# Minibinder variants against a MafI family immunity protein

Target, a MafI family immunity protein: MYWTEDRRRFQRLVEALSGRADAQAEAEIGAPLDPRLADSVVDVMAGEEQLGLDTLCVNVLDYRVRLTGEEYAAITDLAGRWDLDVRVIDGLKELVISDDASE

Starting binder: QRELSKEEALHRVKLGKRQLMVKLAQMGTEEAEKFKKQLKEIDENGEELVNKLAKLAEKIKPSITDPSFDSLFSPIFRAIDQAKERIKKEEA

Computed backbone of the complex, before any changes:
């Protein structure tokens, strides 16, 4: 119920992900990640929360941005609050940093 | 994993349509509103969405002469083409 707090959480998430594109992925795509993340913030702040978050998820996948568990949890929480399709979120699981690689 | 699945390619078309509609709304011109209305009438999903958007794209490409509209539409046109290629690949 706190529109401003959810949007600020999204903004902080983007700030944490900025500069963390996989270098090979960025070279393959031929465009920097960070401006595309900034576009998502513009979308969210303009009331297009689903679009902004969906776009962020696609960019995280395309640029192979590794996520902490906390970052993935933030994406999952916002997706629930903004009614984003869970299939978009499930694709990100492979990018979450594992603390324990079971042998 | 560089190759998009069919599901991913279809999602990119849906997302691209939404992105384009937002950008057209921000322009606020009569021409932008005309394109927005045409896009809004397409509410299908999946392959049917791709087919209808491809038909619309063929209709409006001759009308897109302004460089600002060309740069707005290029991403969705590319997404449509990628999805069509992926659909064909799945049918083979």

All structures and binding outcomes here are computer predictions rather than measurements.

## R2→E and V22→N

Q: Binder R2 lies in a loop with no lasting target contact, while V22, in helix 1, rests against target E48 and L51. What happens with R2→E and V22→N together?

A: The variant ranks far worse than the start, and cannot be placed on the target with confidence. A polar asparagine may be a poor neighbor for target L51, but the effects of the two mutations cannot be separated.

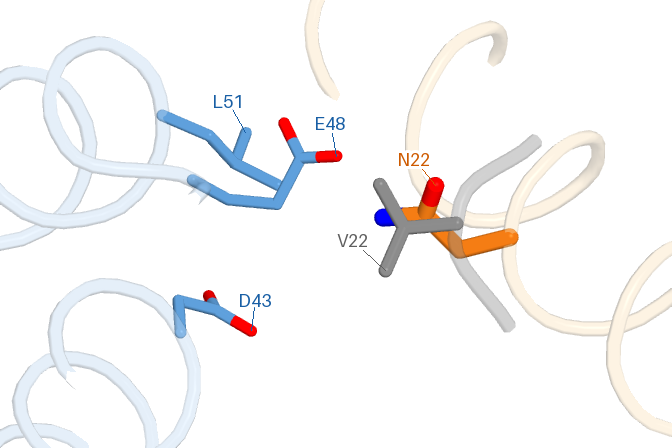
V22→N overlaid on the earlier pose, with the old side chain gray, the new one orange, and target D43, E48 and L51 blue. These views use one predicted model apiece and draw its polar contacts as dashes; some don't hold up in repeat predictions, and the text doesn't count them.

## E7→Q

Q: In binder helix 1, E7 forms a salt bridge with target R87. How does E7→Q fare?

A: Predicted affinity is far lower than for the start, and no reliable pose emerges. Glutamine keeps glutamate's size but drops its charge, which suggests that the attraction to target R87 helps anchor the starting design.

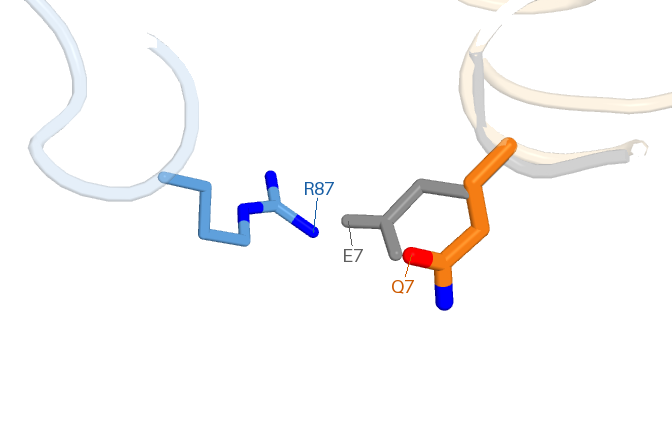
E7→Q overlaid on the earlier pose, beside target R87.

## R2→N and H11→V

Q: Binder H11, in helix 1, hydrogen-bonds to target D54 and leans on V88, whereas binder R2 has no steady partner. What follows from R2→N with H11→V?

A: The pair underperforms the start by a wide margin in silico, and its placement is uncertain. Valine's side chain cannot hydrogen-bond to target D54, a plausible cause, although the loop mutation may contribute.

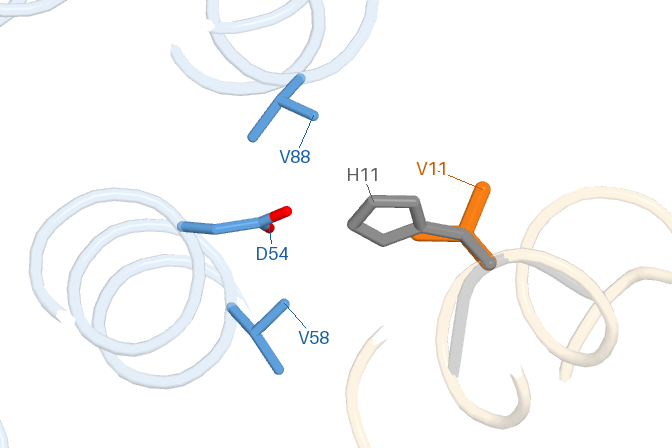
H11→V overlaid on the earlier pose, with target D54, V58 and V88.

## L15→V

Q: Binder L15 sits in helix 1 against target D54 and V58. What does shortening it with L15→V do?

A: The variant ranks about level with the start, which remains the running best. V15 meets target T55 instead, and binder Q19 loses its hydrogen bond to that threonine. Binder K23 gains a salt bridge with target D39, and binder P75 settles against target A31 and R36. The gains and losses may roughly cancel.

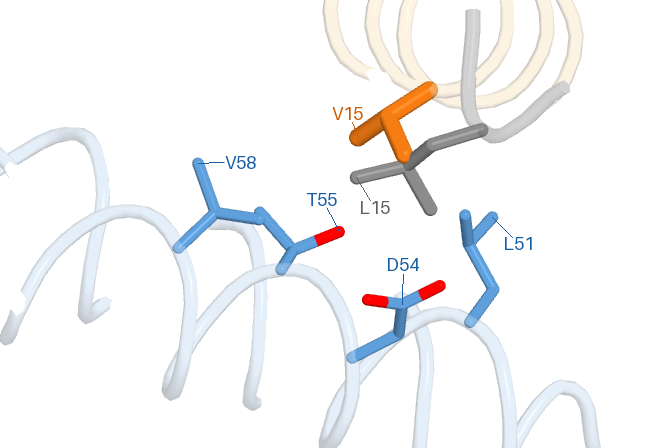
L15→V with target L51, D54, T55 and V58.

## R2→Y and L15→V

Q: L15→V again replaces the binder leucine facing target D54 and V58, now alongside R2→Y at the loop position without a steady contact. How does this compare with the start?

A: It is expected to be a much weaker binder, with no dependable pose. Since L15→V alone is neutral, the cost appears to come from R2→Y or from the combination. The contacts do not explain why.

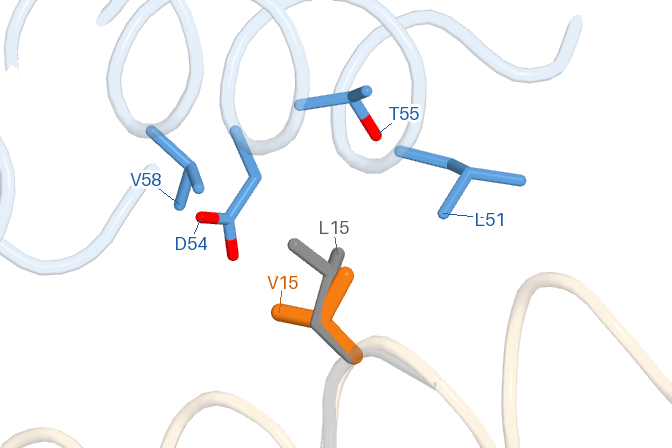
L15→V overlaid on the earlier pose, near target L51, D54, T55 and V58.

## R18→N

Q: From helix 1, binder R18 hydrogen-bonds to target Q50 and lies against L51. Where does R18→N rank?

A: It ranks far worse than the start, and its position on the target is unresolved. Asparagine can form hydrogen bonds, but is probably too short to reach target Q50 while covering L51.

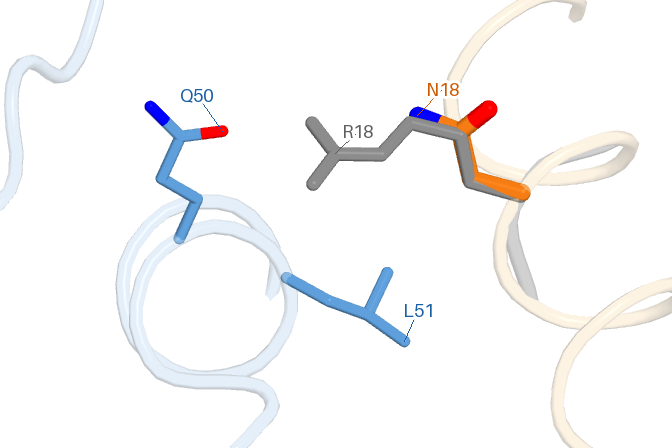
R18→N overlaid on the earlier pose, with target Q50 and L51.

## R18→F

Q: R18→F puts an aromatic ring in place of the same binder arginine, the partner of target Q50 and L51. What is the result?

A: Predicted affinity is much lower than for the start, again without a trustworthy pose. Phenylalanine offers nonpolar bulk but no hydrogen bond. Together with R18→N, this suggests that the site needs both reach and a polar or charged tip.

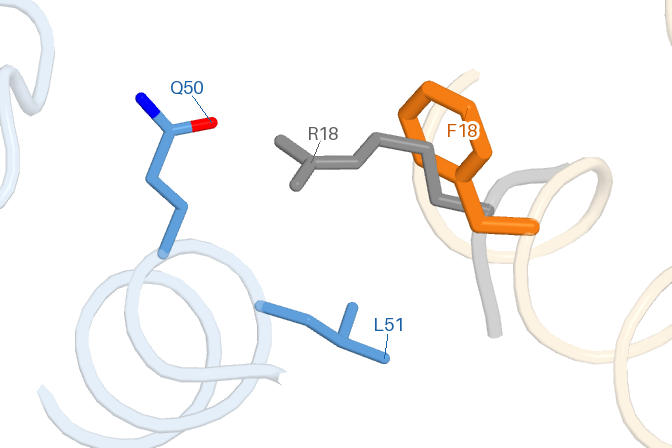
R18→F overlaid on the earlier pose, with target Q50 and L51.

## Q26→L

Q: Binder Q26, farther along helix 1, makes no consistent contact with the target. What does Q26→L do?

A: It greatly outperforms the start in silico and becomes the running best, so Q26→L is carried forward. L26 only grazes target V42, but the pose shifts. Binder Q19 gains a hydrogen bond to target D43 and trades its bond to T55 for packing. Binder L15 also reaches target T55, while binder V22 loses its close fit against target L51. The benefit may come more from this reseating of the helix than from the leucine's own light contact.

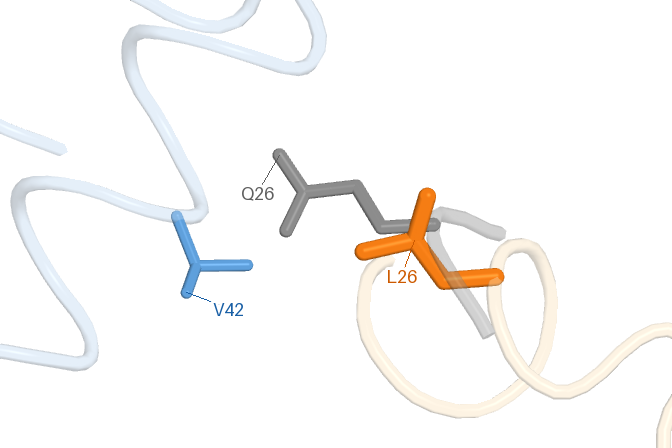
Q26→L beside target V42, with the old binder overlaid on the new pose.

## R12→K and L15→R

Q: In helix 1, binder R12 touches target V58 and forms a salt bridge with D62, and binder L15 lies across target D54, T55 and V58. How does R12→K with L15→R fare?

A: The variant ranks far worse than the running best and has no convincing pose. Lysine preserves the charge at position 12, so a long, charged arginine in leucine's place seems the likelier problem, though neither mutation is tested alone.

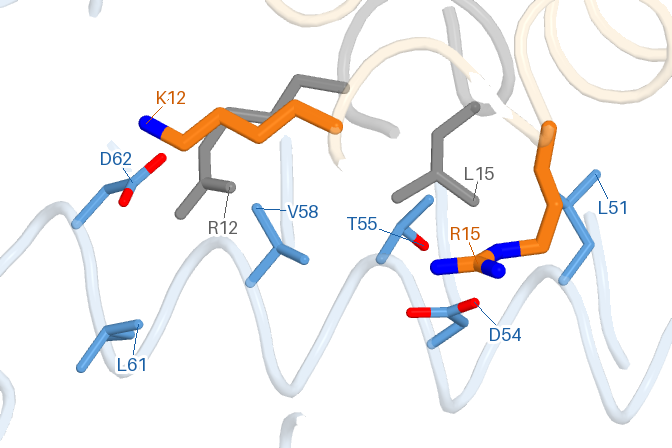
L15→R and R12→K overlaid on the earlier pose, with target L51, D54, T55, V58, L61 and D62.

## K23→G and L72→M

Q: Binder K23, in helix 1, forms a salt bridge with target D39, and binder L72, in helix 4, brushes target R36 and D39. What comes of K23→G with L72→M?

A: Predicted affinity is essentially unchanged, and the running best stays. G23 has no stable contact, but M72 nestles against target D39 and makes a backbone hydrogen bond to it, perhaps making up for the salt bridge. Binder L15 exchanges target T55 and V58 for L51, and binder Q19 loses its packing with target T55.

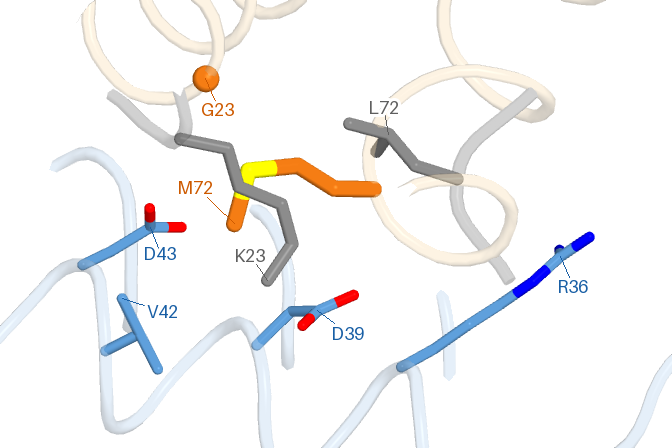
L72→M and K23→G with target R36, D39, V42 and D43.

## Q19→R and R78→I

Q: Binder Q19, in helix 1, hydrogen-bonds to target D43 and touches L51 and T55. Binder R78, in helix 4, rests on target I29. What is the effect of Q19→R with R78→I?

A: The pair is expected to be a far weaker binder than the running best. R19 keeps its packing and forms salt bridges with target D39 and D43, yet I78 loses target I29, and binder L15 loses target T55 and V58. The new charge pairs apparently do not repay the lost packing, though either mutation could be responsible.

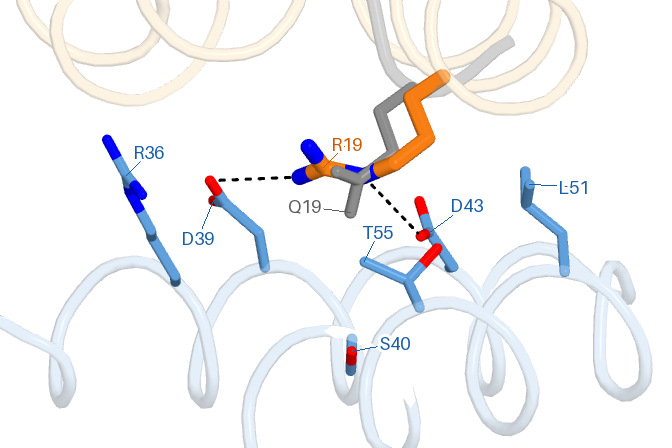
Q19→R among target R36, D39, S40, D43, L51 and T55.

## L15→K and V22→S

Q: On helix 1, binder L15 contacts target D54, T55 and V58, while binder V22 now just skims target V42, D43, A46, E48 and L51. Where does L15→K with V22→S rank?

A: It ranks far worse than the running best, and no clear docking arrangement emerges. Both mutations remove nonpolar side chains from the helix face, which may leave it poorly matched to target L51 and V58.

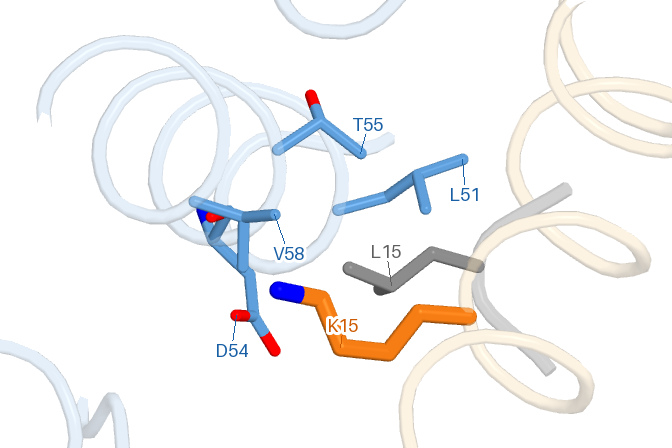
L15→K overlaid on the earlier pose, with target L51, D54, T55 and V58.

## L15→V and R18→K

Q: Binder R18 now forms a salt bridge with target E48 and lies along L51, one helical turn from binder L15 on target D54, T55 and V58. What happens with L15→V and R18→K?

A: The variant heavily underperforms the running best in silico, leaving the pose in doubt. The earlier tolerance of L15→V hints that lysine cannot replace arginine's longer reach and broader charged tip. That tolerance was seen before Q26→L shifted the pose, however, so the inference is tentative.

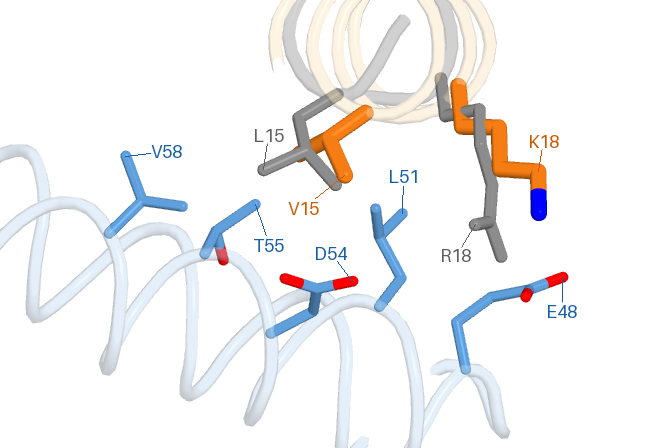
L15→V and R18→K with target E48, L51, D54, T55 and V58.

## Q1→I and Q19→D

Q: Binder Q1, in the opening loop, lies against target E28, and binder Q19 hydrogen-bonds to target D43 while touching L51 and T55. How does Q1→I with Q19→D compare with the running best?

A: Predicted affinity is far lower. D19 brings a negative charge close to target D39 and D43, making repulsion a likely contributor, and I1 keeps only a glancing contact with target E28. Binder K23 gains packing with target D39, but binder L15 and R78 lose target T55 and I29, respectively.

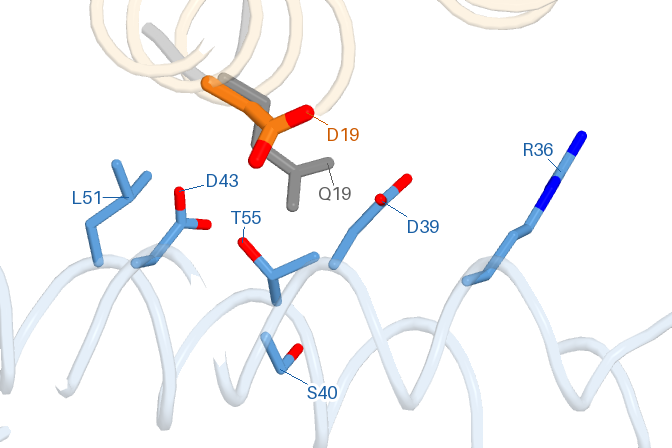
Q19→D among target R36, D39, S40, D43, L51 and T55.

## S74→I and P75→S

Q: In helix 4, binder S74 scarcely reaches target G30, and binder P75 sits against target A31 and R36. What do S74→I and P75→S do together?

A: The variant ranks better and becomes the running best, carrying both mutations forward with Q26→L. I74 covers target A31 and S75 keeps the contact with target R36, although binder L15 loses target T55. Isoleucine adds nonpolar surface against the target loop, and removing proline may steady the helix. Either or both could account for the gain.

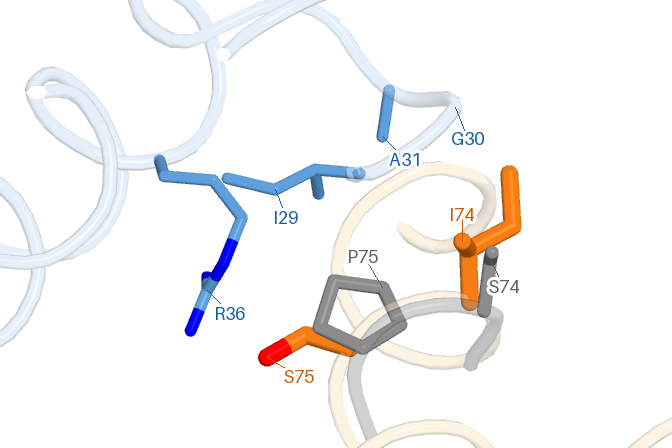
P75→S and S74→I with target I29, G30, A31 and R36.

## Q1→R and L15→F

Q: Binder Q1 now lightly touches target R64 from its loop, and binder L15 meets target D54 and V58. What follows from Q1→R with L15→F?

A: The pair underperforms the running best in silico. R1 grazes target L61 and D62, and F15 contacts target L51 and D54 but leaves V58. Binder R78 gains a salt bridge with target D62. The ring may fit less well than leucine, though its effect is not isolated.

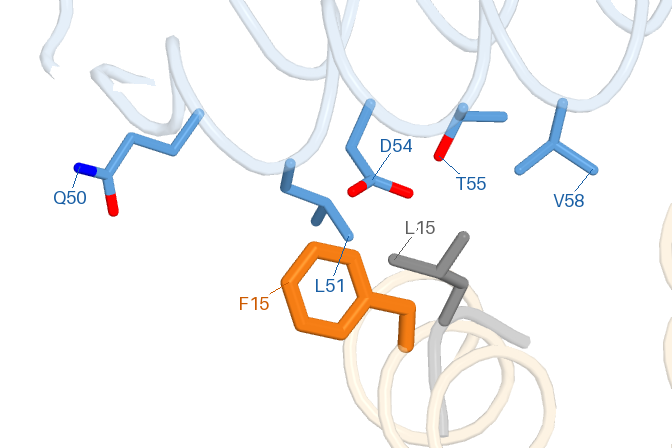
L15→F with target Q50, L51, D54, T55 and V58.

## R12→F

Q: Binder R12, in helix 1, lies against target V58 and pairs its charge with D62. How does R12→F fare?

A: It is expected to be a much weaker binder than the running best. F12 still contacts target V58, but the salt bridge is gone, and binder Q19 loses its packing with target D43. Nonpolar contact alone seems insufficient at this position.

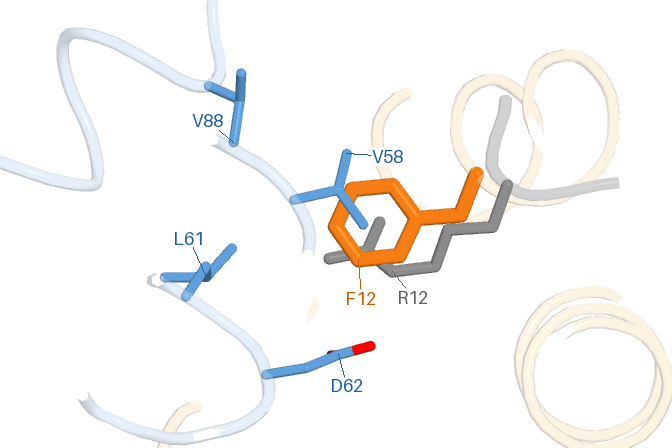
R12→F with target V58, L61, D62 and V88.

## The overall best design

The best design combines Q26→L, S74→I and P75→S. It ranks far better than the start, and its interface is predicted with confidence.

Its sequence: QRELSKEEALHRVKLGKRQLMVKLALMGTEEAEKFKKQLKEIDENGEELVNKLAKLAEKIKPSITDPSFDSLFISIFRAIDQAKERIKKEEA

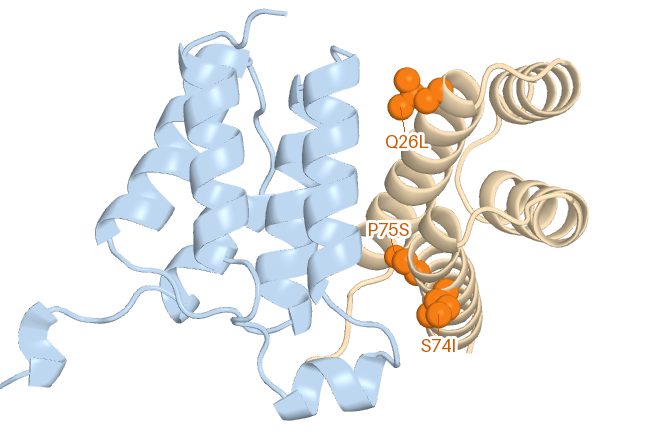
The whole final complex, with the target pale blue, the binder pale orange and side chains that differ from the start as orange spheres.

## What this target wants from a binder

The predictions favor a helix 1 that meets the target's acidic residues with positive or hydrogen-bonding side chains. Binder R12, R18 and K23 form salt bridges with target D62, E48 and D39, respectively. Binder H11 hydrogen-bonds to target D54, and binder Q19 to target R36 and D43. Single mutations support arginine at binder positions 12 and 18, and glutamate at 7 in the starting pose, whereas K23 appears dispensable when L72→M accompanies its loss.

Leucine is favored at binder position 26, near target V42, and suits position 15, against target V58, where valine is tolerated in the starting design. On helix 4, the favored pair I74 and S75 joins S71 and R78 in covering target I29, A31 and R36.

The predictions disfavor trading binder R12 or R18 for phenylalanine, or shortening R18 to asparagine. Less certainly, since the evidence comes from paired mutations, they argue against an acid at binder position 19, a positive or aromatic side chain at 15, a small polar one at 22, and replacing R2, H11 or R78.